Researcher: How does a nanobody grip a helical surface where a few hydrophobic side chains lie among acids, amides and lysines? That is the problem posed by this site on the ancillary SecYEG translocon subunit/cell division coordinator CpoB TPR domain-containing protein from Rhodospirillales.

The target sequence is: MDVADEQDLLFREIDEDLKQERLVRLWTSYGKYLIAGALAIVIGVAGTMGWQKYDLGQRQAQGDQFADAIKLIDEDKQNDAINALKSLASRGDIGFGMLARFRAAALNVENNNSDAAIKIYTELSTDTALEKIYRELAIVLGALLEIDAQKSKTKLIERANELAQSFGPWRHNAQEVQALVALRSNKIKTAISIFKDLAKASNAPPGVKARANEMLIITENN

The starting nanobody is: QVQLVESGGGLVQAGGSLRLSCAASGRTFSIKGMGWFRQAPGKEREFVAAINLSSGSTYYADSVKGRFTISRDNAKNTVYLQMNSLKPEDTAVYYCAALDIYLNYFTEEDFDYWGQGTQVTVSS

The two are predicted to dock like this:
């Protein structure tokens, strides 16, 4: 659903900076605009430096194996990619193993194998070798699948409800899960209330706020 | 499917106490929370208290905080509302309610099952 959108936004910002066609404007607009841009980049880099806890430089072979699996996805060989990621997950270090497991879950979603993806997210959510932020991400991603699967599965949804009450980094994403569960259960007033709170939350991720505003337009026109 | 039966209502003097009970029967494995609403004459039904049957977490309306306590039995089929320091404005029909998905939101639509209610009258 939407964690991949946040990562895509970071990569798009980097890619657009590489288009480098504005040299002439640098020395005519010198000052405040460059400082604002630099602050935005520093904030983005600080977020990516939180990922620096992975010691990826030691595992060049595992990096090559992960890149090969991604290439298989680009070639539309998804079953081969899933198998390559499962092999890396079983033999890789904690960092590459985690990345491979998250990617394998996403591929299972793309292949309409929701049960397999939910199983992977459930296992990630309880793996104490992983940092808490990644276990909680797995809860949110898995809960979204439980909503889409139209089944009585509620384990990850119930755990997301706990995150929604917390002060952790995924609390707003978990609140979005709550709003979607409310819609699913025909609890329309509750869903609207949650989306209104999300749209107004100053520290909520931009993607969460944007989707909340879109859902308010849809639900309030009824 | 799920039936809720309230008990424990009655007449009490202001400052007194009452304990309400709500027993759930039927497909009780499906319920994740229980709570209480009340309706005074001529007023809309209002939320009083709720308990999450999995975690035990409780929530209270501001008008009853510090005076009312919601709790549950070990089997999680019965919840209690201990009402202390009762005031005449607490006079109402008290309804037990239960829900299938606990979202920490407590409007009437959030509750899926309802009891018939029990009268609580607080005399001055």

Modeller: All structures and binding outcomes here are computed predictions, not measurements. Numbering runs sequentially along each chain, without an antibody scheme, and residues numbered above 150 belong to the target. The starting binder works mainly through CDR3, with I101, L103 and Y105 against the target's hydrophobic residues, and the acidic E109, D110 and D112 around its K187.

Researcher: What does D110G do in CDR3?

Modeller: Predicted binding is stronger. The aspartate rests against target T190 and hydrogen bonds to it, while glycine keeps only the backbone hydrogen bond to K187. Elsewhere, binder N104 trades a hydrogen bond to Q165 for bonds to N161, and L103 loses its backbone bond to Q178. Glycine may let the loop settle differently. D110G is carried forward.

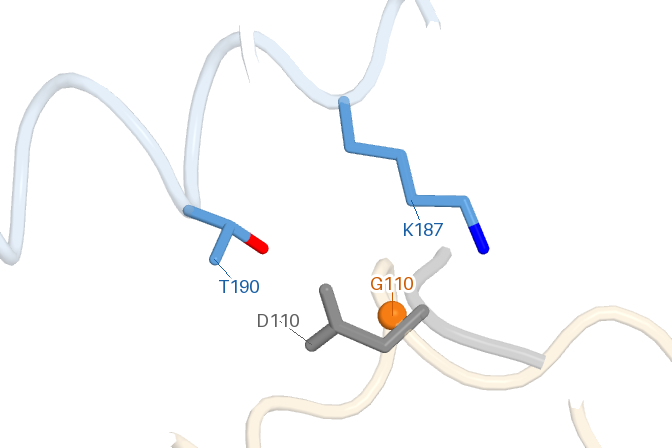
D110G beside target K187 and T190, with the old side chain in gray, the new residue in orange and target residues in blue. Dashes in these pictures mark polar contacts in a single prediction; the text follows the consensus of the predictions, so the two can differ.

Researcher: And lysine at the same position, G110K?

Modeller: This variant is a far poorer predicted binder than the best design so far. Where glycine bonds to target K187 through its backbone, lysine leaves the binder without a reliable placement. A long, positive side chain could crowd the loop or repel K187. Glycine stays.

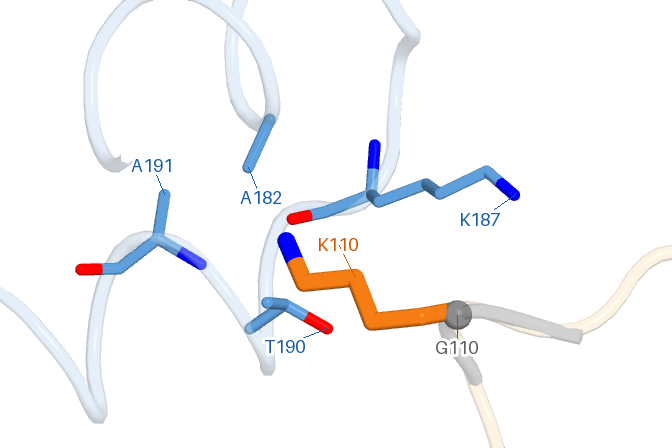
G110K laid onto the earlier design's pose, with target A182, K187, T190 and A191.

Researcher: What about L103G, also in CDR3?

Modeller: The calculation strongly disfavors it. Leucine lies against target Q178, V181 and A182, and without it no convincing complex emerges. Its branched hydrocarbon side chain probably shields this partly nonpolar patch from water, which glycine cannot do.

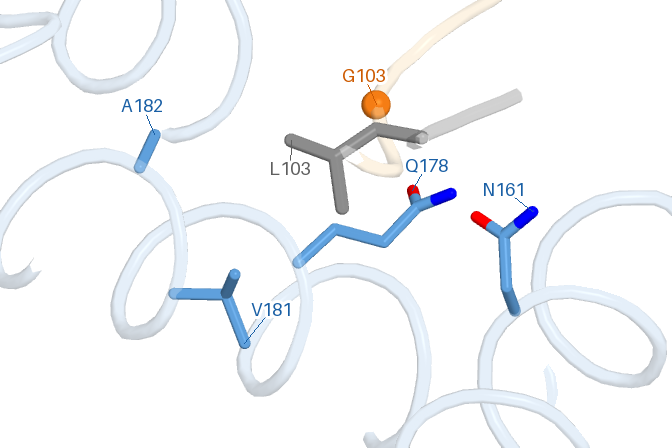
L103G with target N161, Q178, V181 and A182.

Researcher: How does N52Y fare in CDR2?

Modeller: It gives a better predicted binder. Asparagine has no consistent target contact, and tyrosine only grazes N161. In CDR3, however, I101 gains packing against S185 and K187, and Y102 against T154, while L103 leaves V181 and G110 loses its backbone bond to K187. The ring may therefore act indirectly, by shifting the neighboring loop. The best design so far now carries D110G and N52Y.

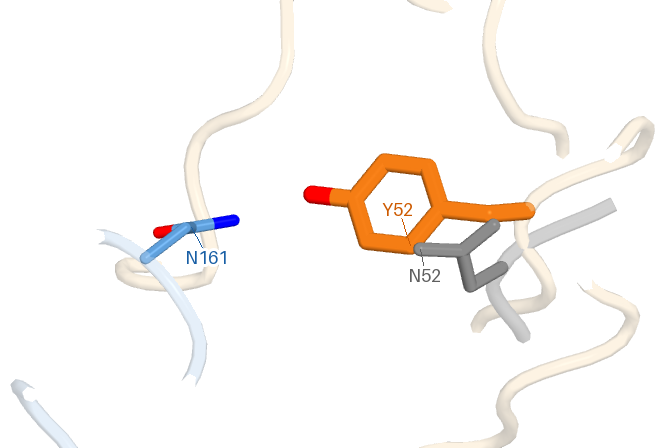
N52Y with target N161.

Researcher: Back in CDR3, what happens with Y105R?

Modeller: Predicted binding is much weaker. In the best design so far, tyrosine lies along target S193, I194 and D197 and hydrogen bonds to D197. Arginine still touches S193 and I194, hydrogen bonds to S193 and forms a salt bridge with D197. Binder S55 and Y102 gain contacts too, but L103 loses Q178 and N104 loses part of its hold on N161. The new polar contacts apparently cannot make up for the rigid ring and those losses.

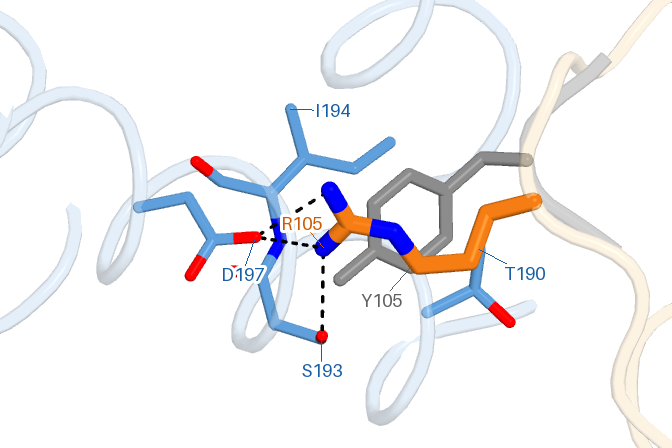
Y105R with target T190, S193, I194 and D197.

Researcher: And D100F, which swaps a CDR3 acid for an aromatic ring?

Modeller: That change is disfavored by the calculation. Neither residue keeps up any contact with the target, so the interface offers no explanation. Aspartate might help shape the loop or simply suit water better.

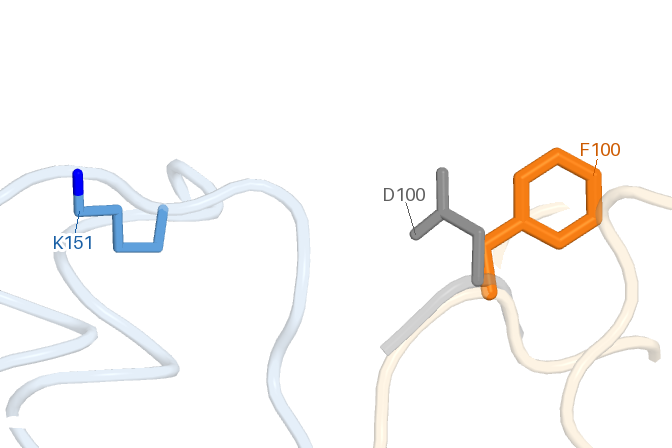
D100F with target K151.

Researcher: What about its neighbor in the loop, with L99Q?

Modeller: The calculation favors this variant. Neither leucine nor glutamine engages the target steadily, but binder N104 gains a hydrogen bond to target Q178. A polar residue near the base of CDR3 may adjust how the loop presents N104. L99Q joins D110G and N52Y in the best design so far.

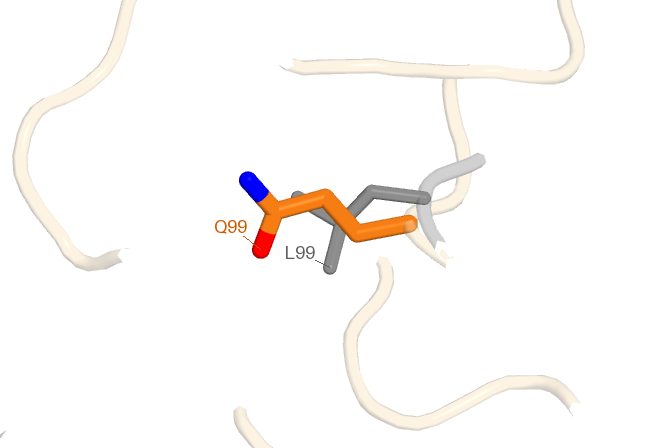
L99Q, with no target residue close enough to be drawn.

Researcher: Y59F removes a hydroxyl from CDR2. What follows?

Modeller: The result is a much poorer predicted binder. Both rings sit against target Q165, yet with phenylalanine, binder N104 loses its backbone hydrogen bonds to N161 and Q165 and its bond to Q178. L103 picks up A182. The hydroxyl seems to support the arrangement around N104, even without a hydrogen bond of its own to the target.

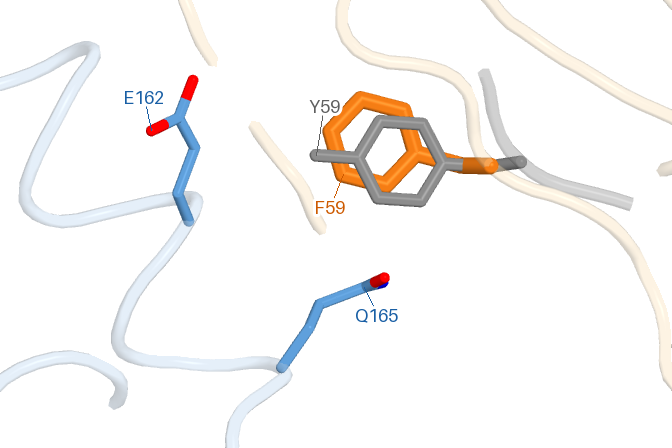
Y59F with target E162 and Q165.

Researcher: How does an acid do at CDR3 position 105, as Y105D?

Modeller: It is heavily disfavored by the calculation. Tyrosine covers target S193, I194 and D197, whereas the aspartate variant has no dependable bound arrangement. Aspartate is probably too short and polar to cover I194, and it would bring a negative charge close to D197.

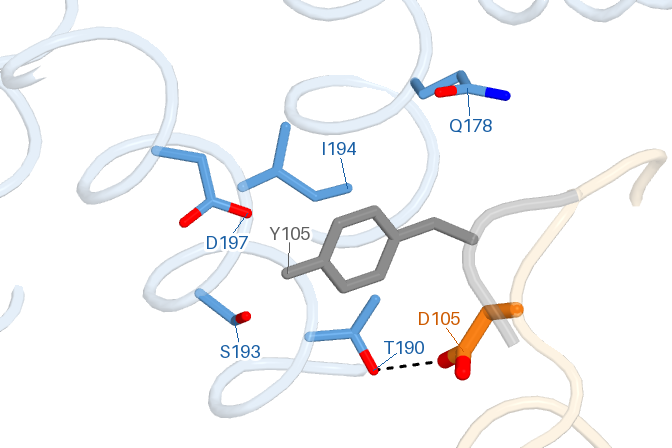
Y105D with target Q178, T190, S193, I194 and D197.

Researcher: What about Y59H, a smaller, polar ring in CDR2?

Modeller: Predicted binding is far weaker. Tyrosine's packing against target Q165 dwindles to a glancing contact. Binder I101 also loses K187, and Y102 loses both T154 and its hydrogen bond to E158, although G110 regains its backbone bond to K187. Taken with Y59F, this suggests that the position needs both tyrosine's ring and its hydroxyl.

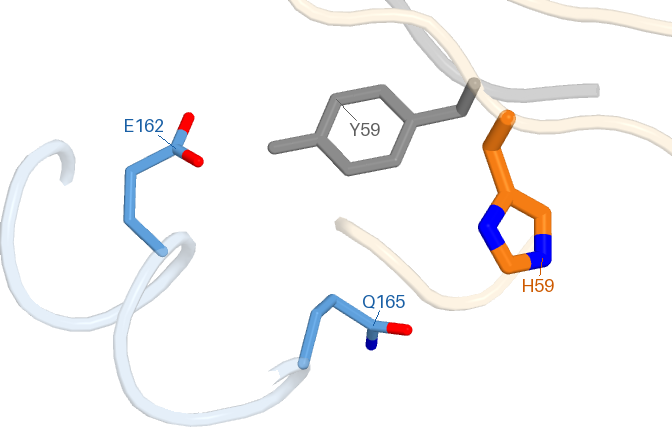
Y59H with target E162 and Q165.

Researcher: G110A adds a methyl group to CDR3. How does that compare?

Modeller: It makes a far poorer predicted binder. Glycine and alanine both merely brush target K187 and T190, but I101 loses S185 and N104 loses its backbone bonds to N161 and Q165, while L103 gains A182. Since glycine also outdoes aspartate and lysine, the loop may need a backbone shape or a close fit that any side chain hinders.

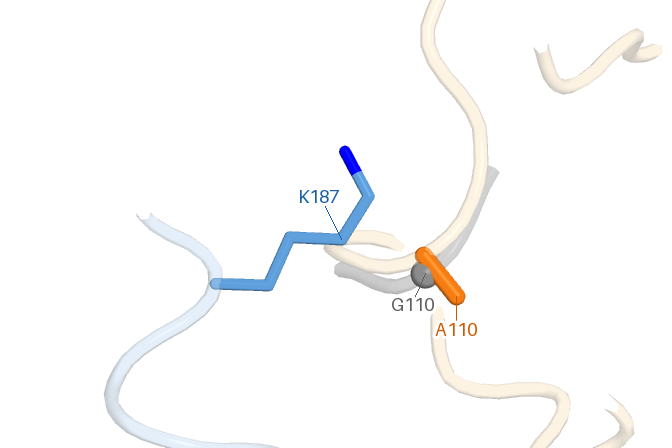
G110A with target K187.

Researcher: What does I101G do, earlier in that loop?

Modeller: The calculation disfavors it by a wide margin. Isoleucine nestles against target S185 and K187, and the glycine variant cannot be placed with any certainty. Isoleucine plausibly covers the hydrocarbon part of the lysine and stiffens the loop, and glycine would give up both roles.

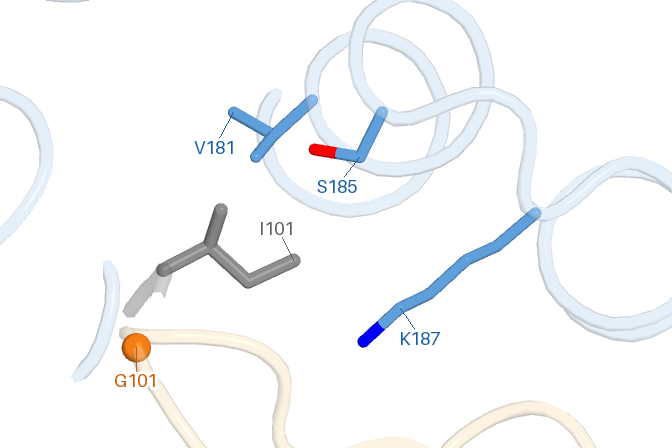
I101G with target V181, S185 and K187.

Researcher: And N104G, in the middle of CDR3?

Modeller: Predicted binding is much weaker. Asparagine fits against target N161 and Q165 and, through its side chain and backbone, hydrogen bonds to both and to Q178. Glycine reaches the same residues by backbone bonds alone. Binder Y102 loses its bond to E158, while L103 and Y105 gain some packing. An amide both donates and accepts hydrogen bonds, which likely suits this cluster of target amides better than bare backbone does.

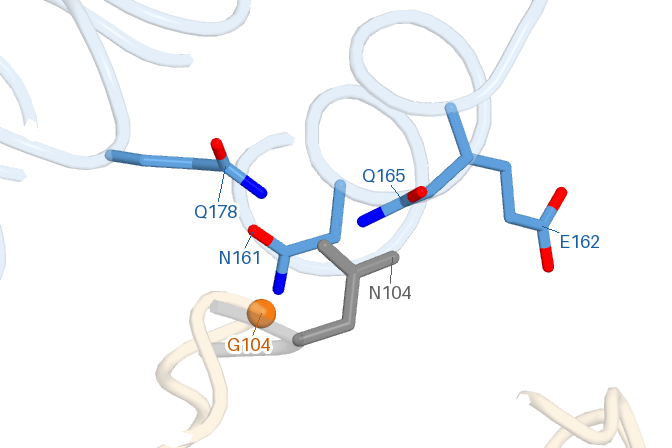
N104G with target N161, E162, Q165 and Q178.

Researcher: What about an aliphatic side chain in CDR3, with Y105I?

Modeller: This variant is a much poorer predicted binder. No trustworthy complex is modelled, so the new contacts are unknown. Isoleucine could suit target I194, but it lacks the flat ring that spans S193 to D197 and the hydroxyl that bonds to D197. Along with arginine and aspartate, it points to a need for ring shape and hydrogen bonding together.

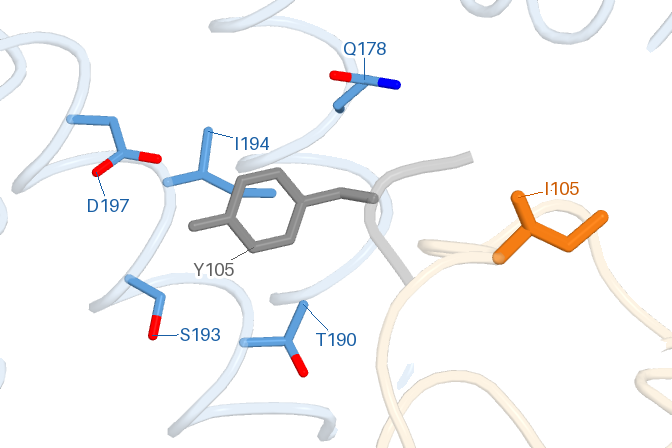
Y105I laid onto the earlier design's pose, with target Q178, T190, S193, I194 and D197.

Researcher: How does D112M fare, near the base of CDR3?

Modeller: It is strongly disfavored by the calculation. Aspartate forms a salt bridge with target K187, and with methionine the binder's position becomes uncertain. A neutral side chain cannot supply that charge pair, which may anchor this end of the loop.

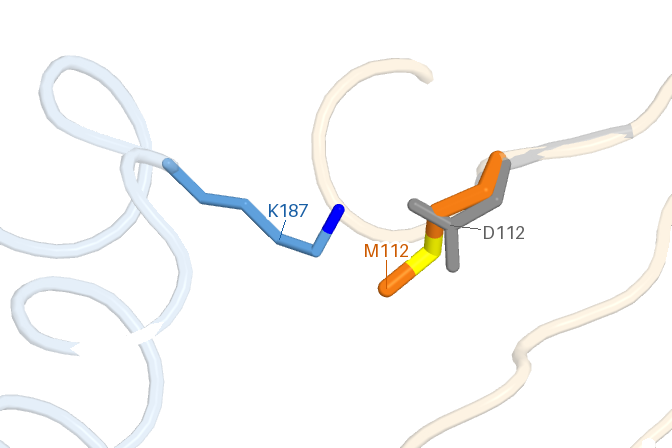
D112M laid onto the earlier design's pose, with target K187.

Researcher: Which design comes out best overall?

Modeller: The one carrying N52Y, L99Q and D110G. Its predicted binding is far stronger than that of the starting design, and its interface is modelled with confidence.

Its sequence is: QVQLVESGGGLVQAGGSLRLSCAASGRTFSIKGMGWFRQAPGKEREFVAAIYLSSGSTYYADSVKGRFTISRDNAKNTVYLQMNSLKPEDTAVYYCAAQDIYLNYFTEEGFDYWGQGTQVTVSS

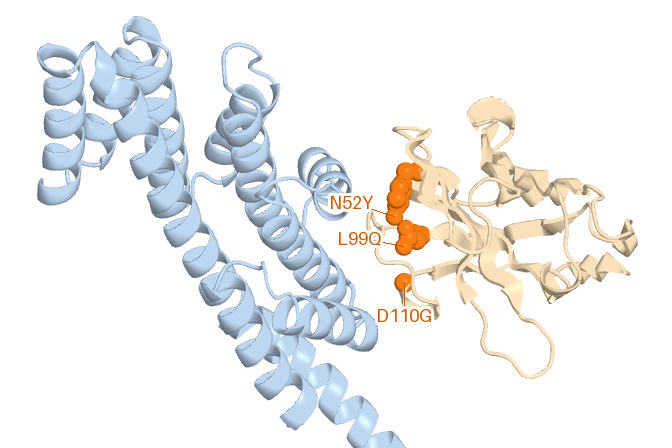
The whole final complex, with the target in pale blue, the binder in pale orange and the side chains that differ from the start as orange spheres.

Researcher: What does this target want from a binder, then?

Modeller: The predictions favor an interface carried by CDR3. That means branched hydrophobic side chains at 101 and 103, against target S185, K187 and Q178, an asparagine at 104 among the amides of N161, Q165 and Q178, and a tyrosine at 105 covering I194 and bonding to D197. An acid at 112 pairs with target K187, and in CDR2 a tyrosine at 59 meets Q165. Binder Y102, T107, E109 and the CDR2 serines add hydrogen bonds in the model, though no variant tests them.

The predictions also favor tyrosine at 52, glutamine at 99 and glycine at 110, which have little or no target contact and probably help position the loop. They argue against adding a side chain at 110, cutting 101, 103 or 104 back to glycine, replacing the aspartates at 100 or 112 with hydrophobic residues, and giving up either tyrosine at 59 or 105, even where the replacement offers a new salt bridge.